Adenylyl-sulfate kinase is a bacterial enzyme of sulfate assimilation. The site in question spans two helices, a strand and nearby loops, and mixes hydrophobic and charged side chains.

Target sequence: MIIWLIGLSGAGKSTVGRIVAERLRQNCRNLVYLDGDDLREVWGDSPGHTIEGRALNAQRISHLCHLLDSQGIHAVTAILSIFPEWQAWNRAYFSRYFEIYFDVPLETVEARDPKGIYAAARAGREKNVVGIDIPFTPPLNADLILQPPEVLEPVDAIANRILDALPSLEMAE

Starting design, a 66-residue, three-helix minibinder: SSEYEEALFNLIALLLRQNGISVDDVSSEDIDDLFDLLMSGKFDDFKSLFDSIVKEFKKNSFFSSR

All structures and binding changes here are computed, not measured in the lab. Mutations are always in the binder, and each candidate is compared with the baseline, the best design so far.

Where does a candidate with E3Y and D44S stand against the starting design? In the first helix, E3 pairs with the target's R60 but sits near its like-charged D45, while D44, in the third, makes no lasting contact. The candidate is predicted to be ahead and becomes the baseline. Y3 rests on the target's W43 and hydrogen-bonds to D45 and R60, and S44 stays uninvolved. Tyrosine probably helps by removing repulsion and adding packing.

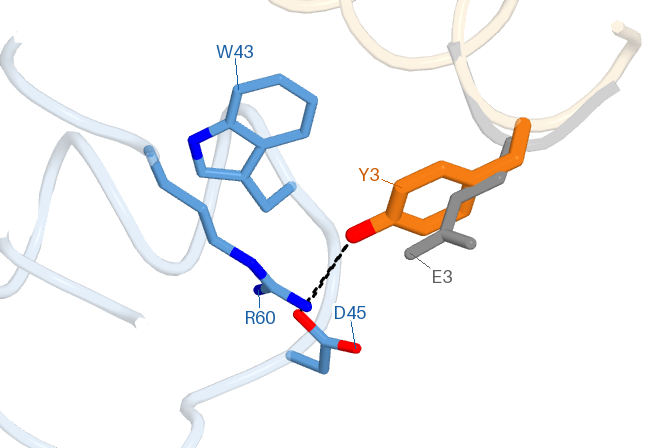
E3Y with the target's W43, D45 and R60; in close-ups the old side chain is gray, the new one orange and target residues blue. Each close-up shows one of several predicted models, with close polar atoms joined by dashes; the text follows the consensus of the predictions, so the two can differ.

Is binding impaired by A7N, L11I, F43E and F50D? A7 lies against the target's V42 and W43, L11 against L68, F43 against Q71 and G72, and F50 against R29. Yes, severely, in the prediction, and the model cannot place the binder reliably. Making three nonpolar residues polar may spoil both packing and folding.

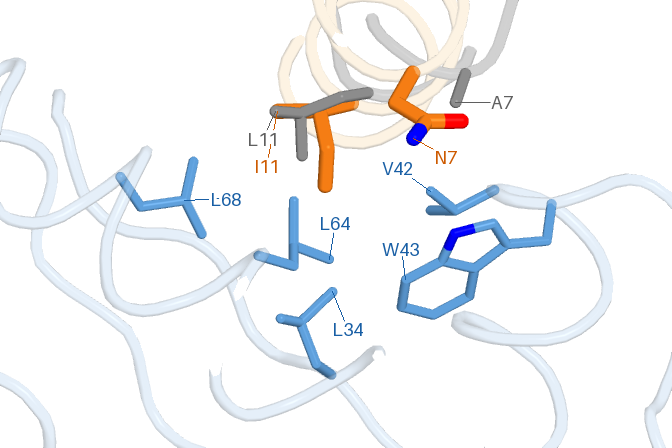
L11I and A7N with the target's L34, V42, W43, L64 and L68.

Would you expect R17Y and K47A to loosen the binder's hold? R17 forms a salt bridge with the target's E41, and K47 leans on its N30. The modelled hold loosens greatly, leaving no dependable pose. Tyrosine cannot supply the positive charge that suits E41, though shortening K47 may also matter.

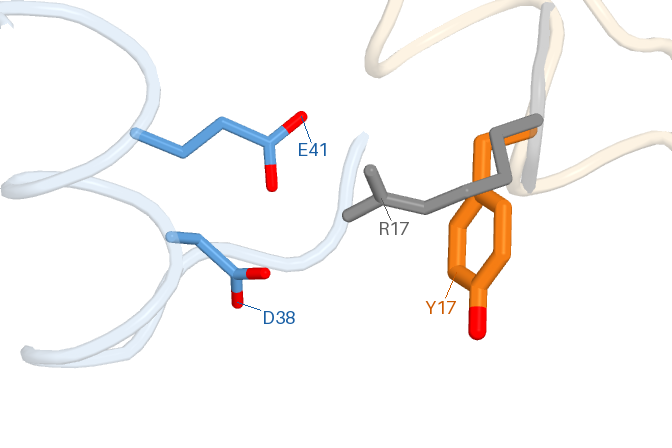
R17Y laid onto the baseline's pose, with the target's D38 and E41.

Are Y4D, N10D and N19K a good or bad idea for binding? Y4 grazes the target's L67. N10 rests on its V42 and hydrogen-bonds to the backbone of E41 and V42, while N19 bonds to the backbone of R29. A bad idea, the model says: binding drops sharply and the placement is uncertain. Aspartate at position 10 may be unwelcome so near the acidic E41.

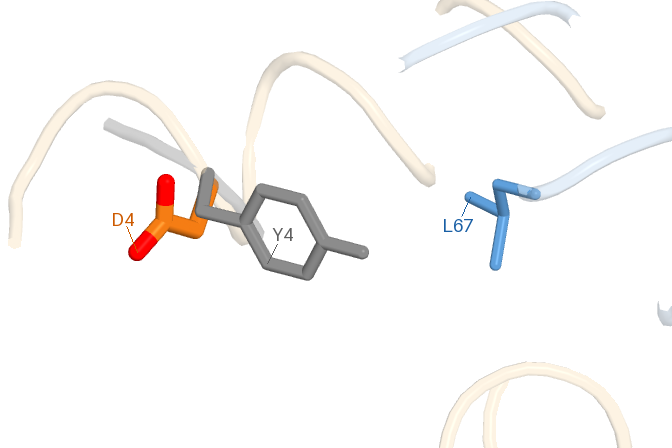
Y4D laid onto the baseline's pose, with the target's L67.

Which direction does binding move with Y4M, L15R and Q18M? Y4 brushes the target's L67, and L15 sits on its V32 and I73. Q18 lies against the target's Y33, hydrogen-bonding to its backbone and to R25. Predicted binding moves steeply downward, with no trustworthy pose. Arginine probably suits the hydrophobic patch poorly, and methionine cannot replace glutamine's hydrogen bonds.

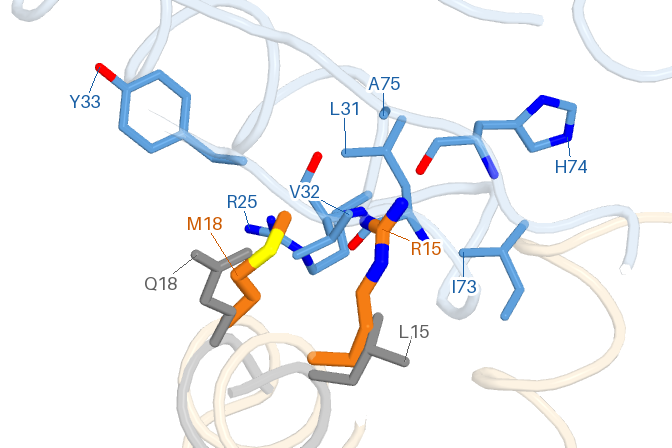
Q18M and L15R laid onto the baseline's pose, with the target's R25, L31, V32, Y33, I73, H74 and A75.

How does a candidate with L15I, R17K and S61N compare with the baseline? L15 covers the target's V32 and I73, R17 pairs with its E41, and S61 has no regular partner. It is computed to be ahead and becomes the baseline. I15 and K17 keep the same contacts, and N61 adds none. The chemistry is conserved, so the contacts do not explain the gain.

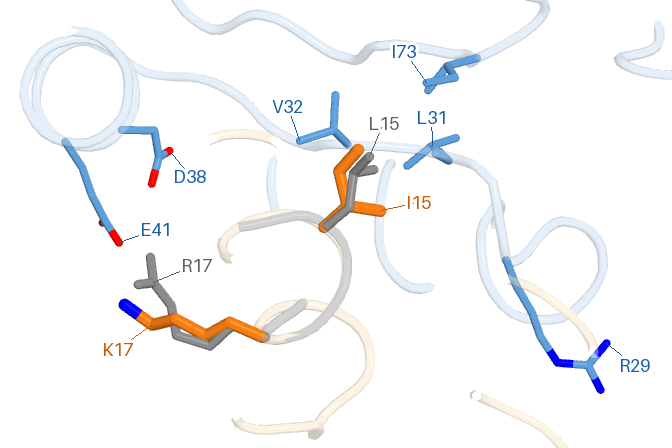
L15I and R17K with the target's R29, L31, V32, D38, E41 and I73.

Does binding suffer with Y3A, Y4L, E6K and L38A? Y3 packs against the target's W43 and hydrogen-bonds to its backbone, D45 and R60. Y4 skims the target's L67, E6 has no steady partner, and L38, in the second helix, meets its Q71. Yes, predicted binding is impaired. All the new side chains make only glancing contact, and although Q18 gains packing on the target's V32, K17 loses its salt bridge. Removing Y3's ring and hydroxyl is a likely contributor.

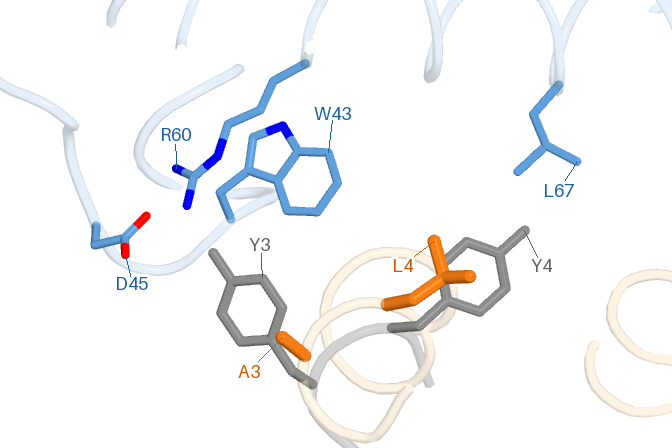
Y3A and Y4L with the target's W43, D45, R60 and L67.

Would N10S, L11M, F50H and D51S weaken the hold? N10 bonds to the target's backbone at E41 and V42, L11 rests on its L68 and F50 on R29, and D51 just reaches R29 and N30. The predicted hold is far weaker, and no reliable pose emerges. Altered hydrophobic packing at positions 11 and 50 is one possible cause.

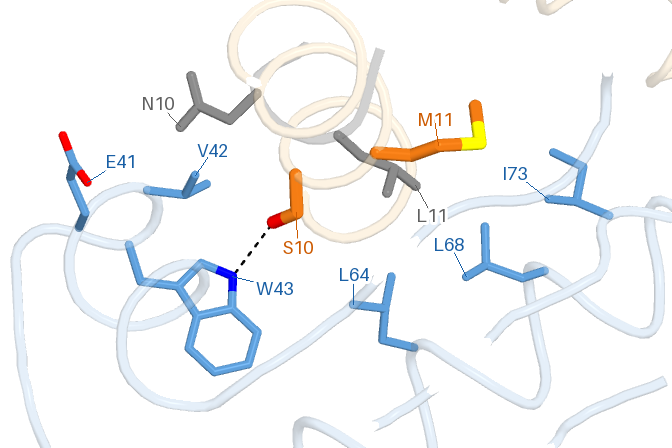
N10S and L11M with the target's E41, V42, W43, L64, L68 and I73.

What about L8F, S48D and N60K: good idea or bad? L8 only grazes the target's L67, and S48 and N60 make no lasting contact. A bad idea, as modelled binding drops. F8 now packs against L67, D48 and K60 find no partner, and Y3 loses its hydrogen bond to the target's W43 backbone. The larger ring may nudge the helix out of position.

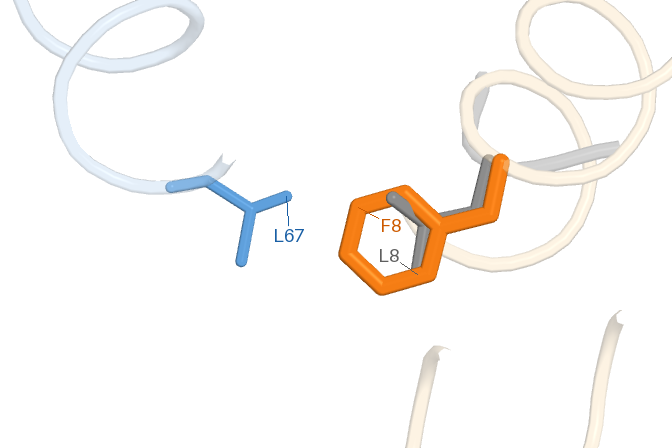
L8F with the target's L67.

Which way does binding go with A7L, N10G, I15L and S48D? A7 touches the target's V42 and W43, N10 bonds to its backbone at E41 and V42, I15 covers V32 and I73, and S48 is unengaged. Predicted binding goes strongly upward, and this becomes the baseline.

The pose shifts. L7 nestles among the target's W43, R60, H63 and L64, G10 only brushes V42 and W43, and L15 keeps V32. D48, idle in the previous candidate, forms a salt bridge with the target's R29. Y3 gives up the target's W43 and D45 and hydrogen-bonds to H63, against which both Y3 and Y4 now pack. Plausibly leucine fills a hollow while glycine lets the helix resettle, but no mutation can be credited alone.

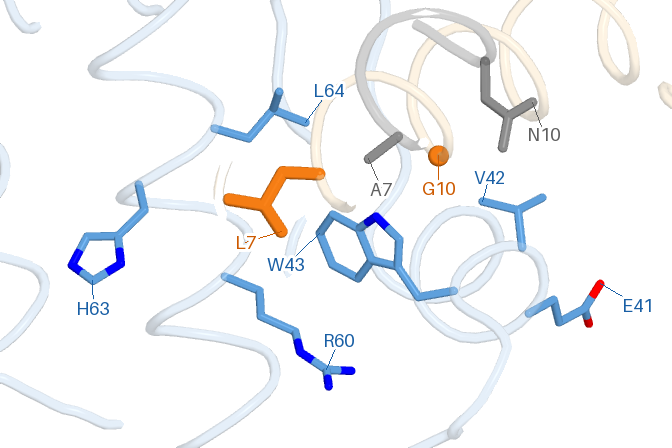
A7L and N10G with the target's E41, V42, W43, R60, H63 and L64.

Where do Y4R and Q18R leave the design relative to the baseline? Y4 lies against the target's H63, and Q18 hydrogen-bonds to its Y33 backbone. The candidate is predicted to be far behind. R4 rests on the target's L67. The binder's R18 keeps the backbone bond and packs against Y33, but sits near the target's own R18. L11's packing on the target's L64 disappears, as do the salt bridges from K17 to D38 and D51 to R29. Repulsion between the arginines may unsettle the wider interface.

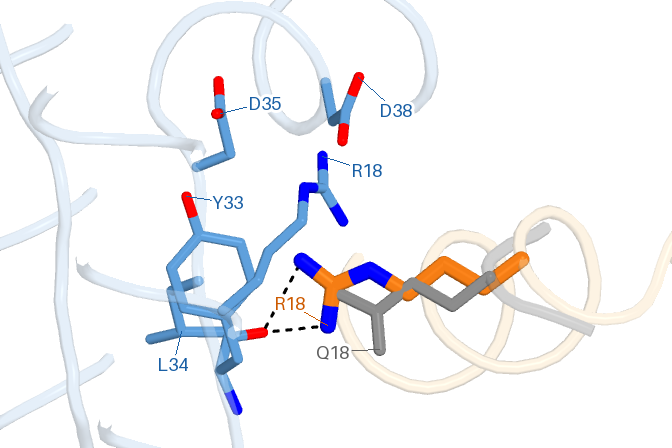
Q18R with the target's R18, Y33, L34, D35 and D38.

Is binding harmed by L7F, L8V and D51G? L7 sits among the target's W43, R60, H63 and L64, L8 meets its L67, and D51 pairs with R29. Yes, badly, by the model's estimate, and the pose is uncertain. Phenylalanine may crowd the hollow, while glycine removes a salt bridge and tends to weaken helices.

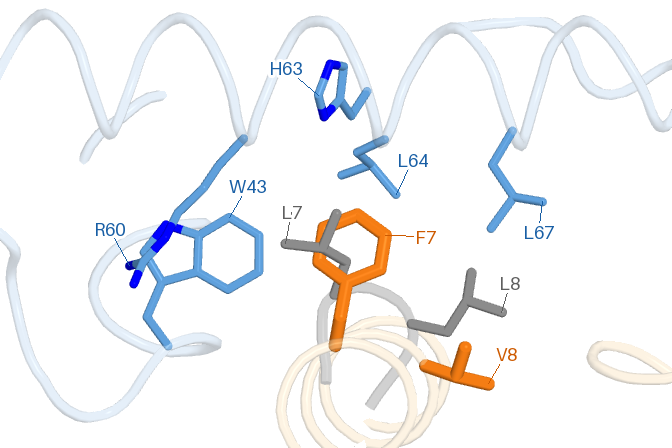
L7F and L8V with the target's W43, R60, H63, L64 and L67.

Should Y4I and L11G be expected to loosen the hold? Y4 rests on the target's H63 and L11 on its L64. The computed hold loosens greatly, without a dependable placement. Glycine probably leaves a gap in the hydrophobic face, and losing Y4's ring may add to the cost.

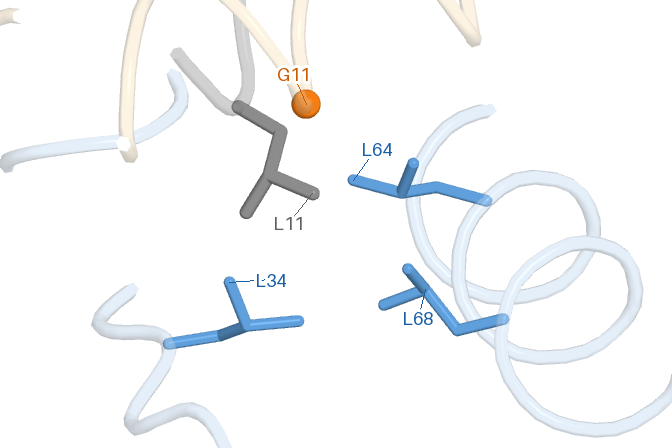
L11G with the target's L34, L64 and L68.

Are Y3I, L11M, K17N and L38M good or bad for binding? Y3 packs against the target's R60 and H63, hydrogen-bonding to the latter. L11 meets the target's L64, K17 pairs with its D38 and E41, and L38 has a backbone hydrogen bond with Q71. Bad: predicted binding falls sharply, and the model settles on no convincing pose. Losing Y3's hydroxyl and K17's charge could each contribute.

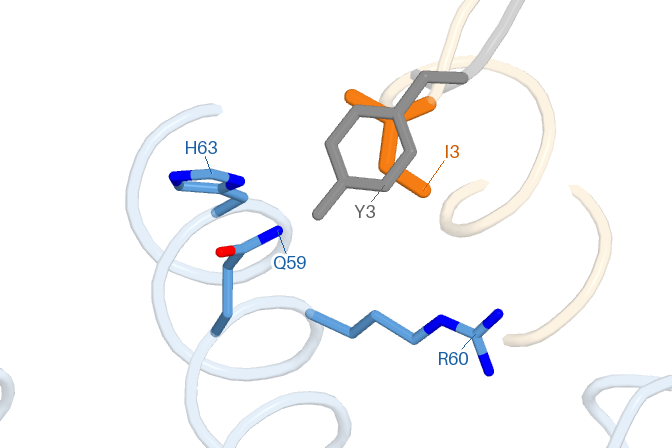
Y3I laid onto the baseline's pose, with the target's Q59, R60 and H63.

In which direction do Q18N and D51G take binding? Q18 bonds to the target's Y33 backbone, and D51 pairs with its R29. Far downward, in the prediction, with the placement unresolved. Asparagine may be too short to reach the strand, but the lost salt bridge could equally be responsible.

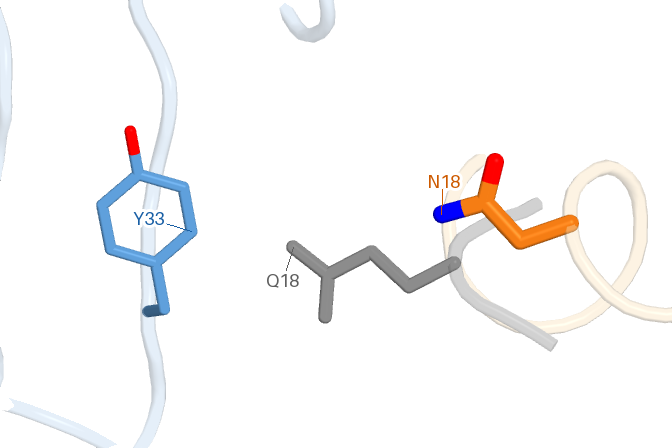
Q18N with the target's Y33.

How does a candidate with L7V, G41A and D51N rank against the baseline? L7 contacts the target's W43, R60, H63 and L64, the loop residue G41 skims its Q71, and D51 pairs with R29. It is predicted to be far behind, with no reliable pose. Valine may underfill the hollow, and asparagine lacks the charge that complements R29.

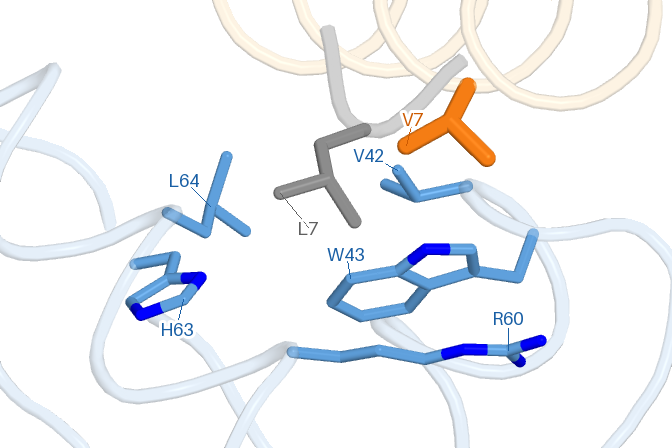
L7V with the target's V42, W43, R60, H63 and L64.

The best design overall is the candidate made with A7L, N10G, I15L and S48D. It also carries E3Y, R17K, D44S and S61N, and is predicted to bind far better than the start, through a confidently modelled interface.

Final sequence: SSYYEELLFGLIALLLKQNGISVDDVSSEDIDDLFDLLMSGKFSDFKDLFDSIVKEFKKNNFFSSR

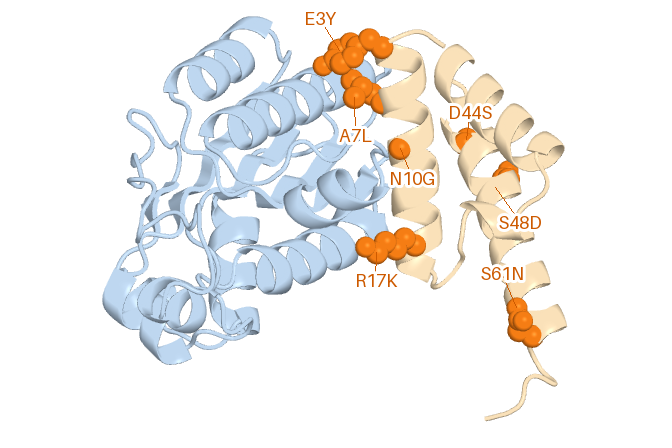
The final complex, with the target pale blue, the binder pale orange and side chains that differ from the start as orange spheres.

What does this target want from a binder? The predictions favor a first helix with a hydrophobic face: leucine at 7 for the hollow by the target's W43 and L64, and leucines at 8, 11, 14 and 15 for its L67, L64, L34 and V32 respectively. Tyrosines at 3 and 4 suit the target's H63, and glycine at 10 accompanies the best pose. Polar anchors complete the helix, with a positive residue at 17 for the target's D38 and E41 and glutamine at 18 for its Y33 backbone. In the third helix, F43 covers the target's V32 and I73, while aspartates at 48 and 51 pair with its R29.

The predictions argue against charges on the hydrophobic face, resizing L7, replacing L11, arginine at 18, and removing the charge at 17 or 51. Since every candidate combines mutations, these preferences for single positions remain inferences.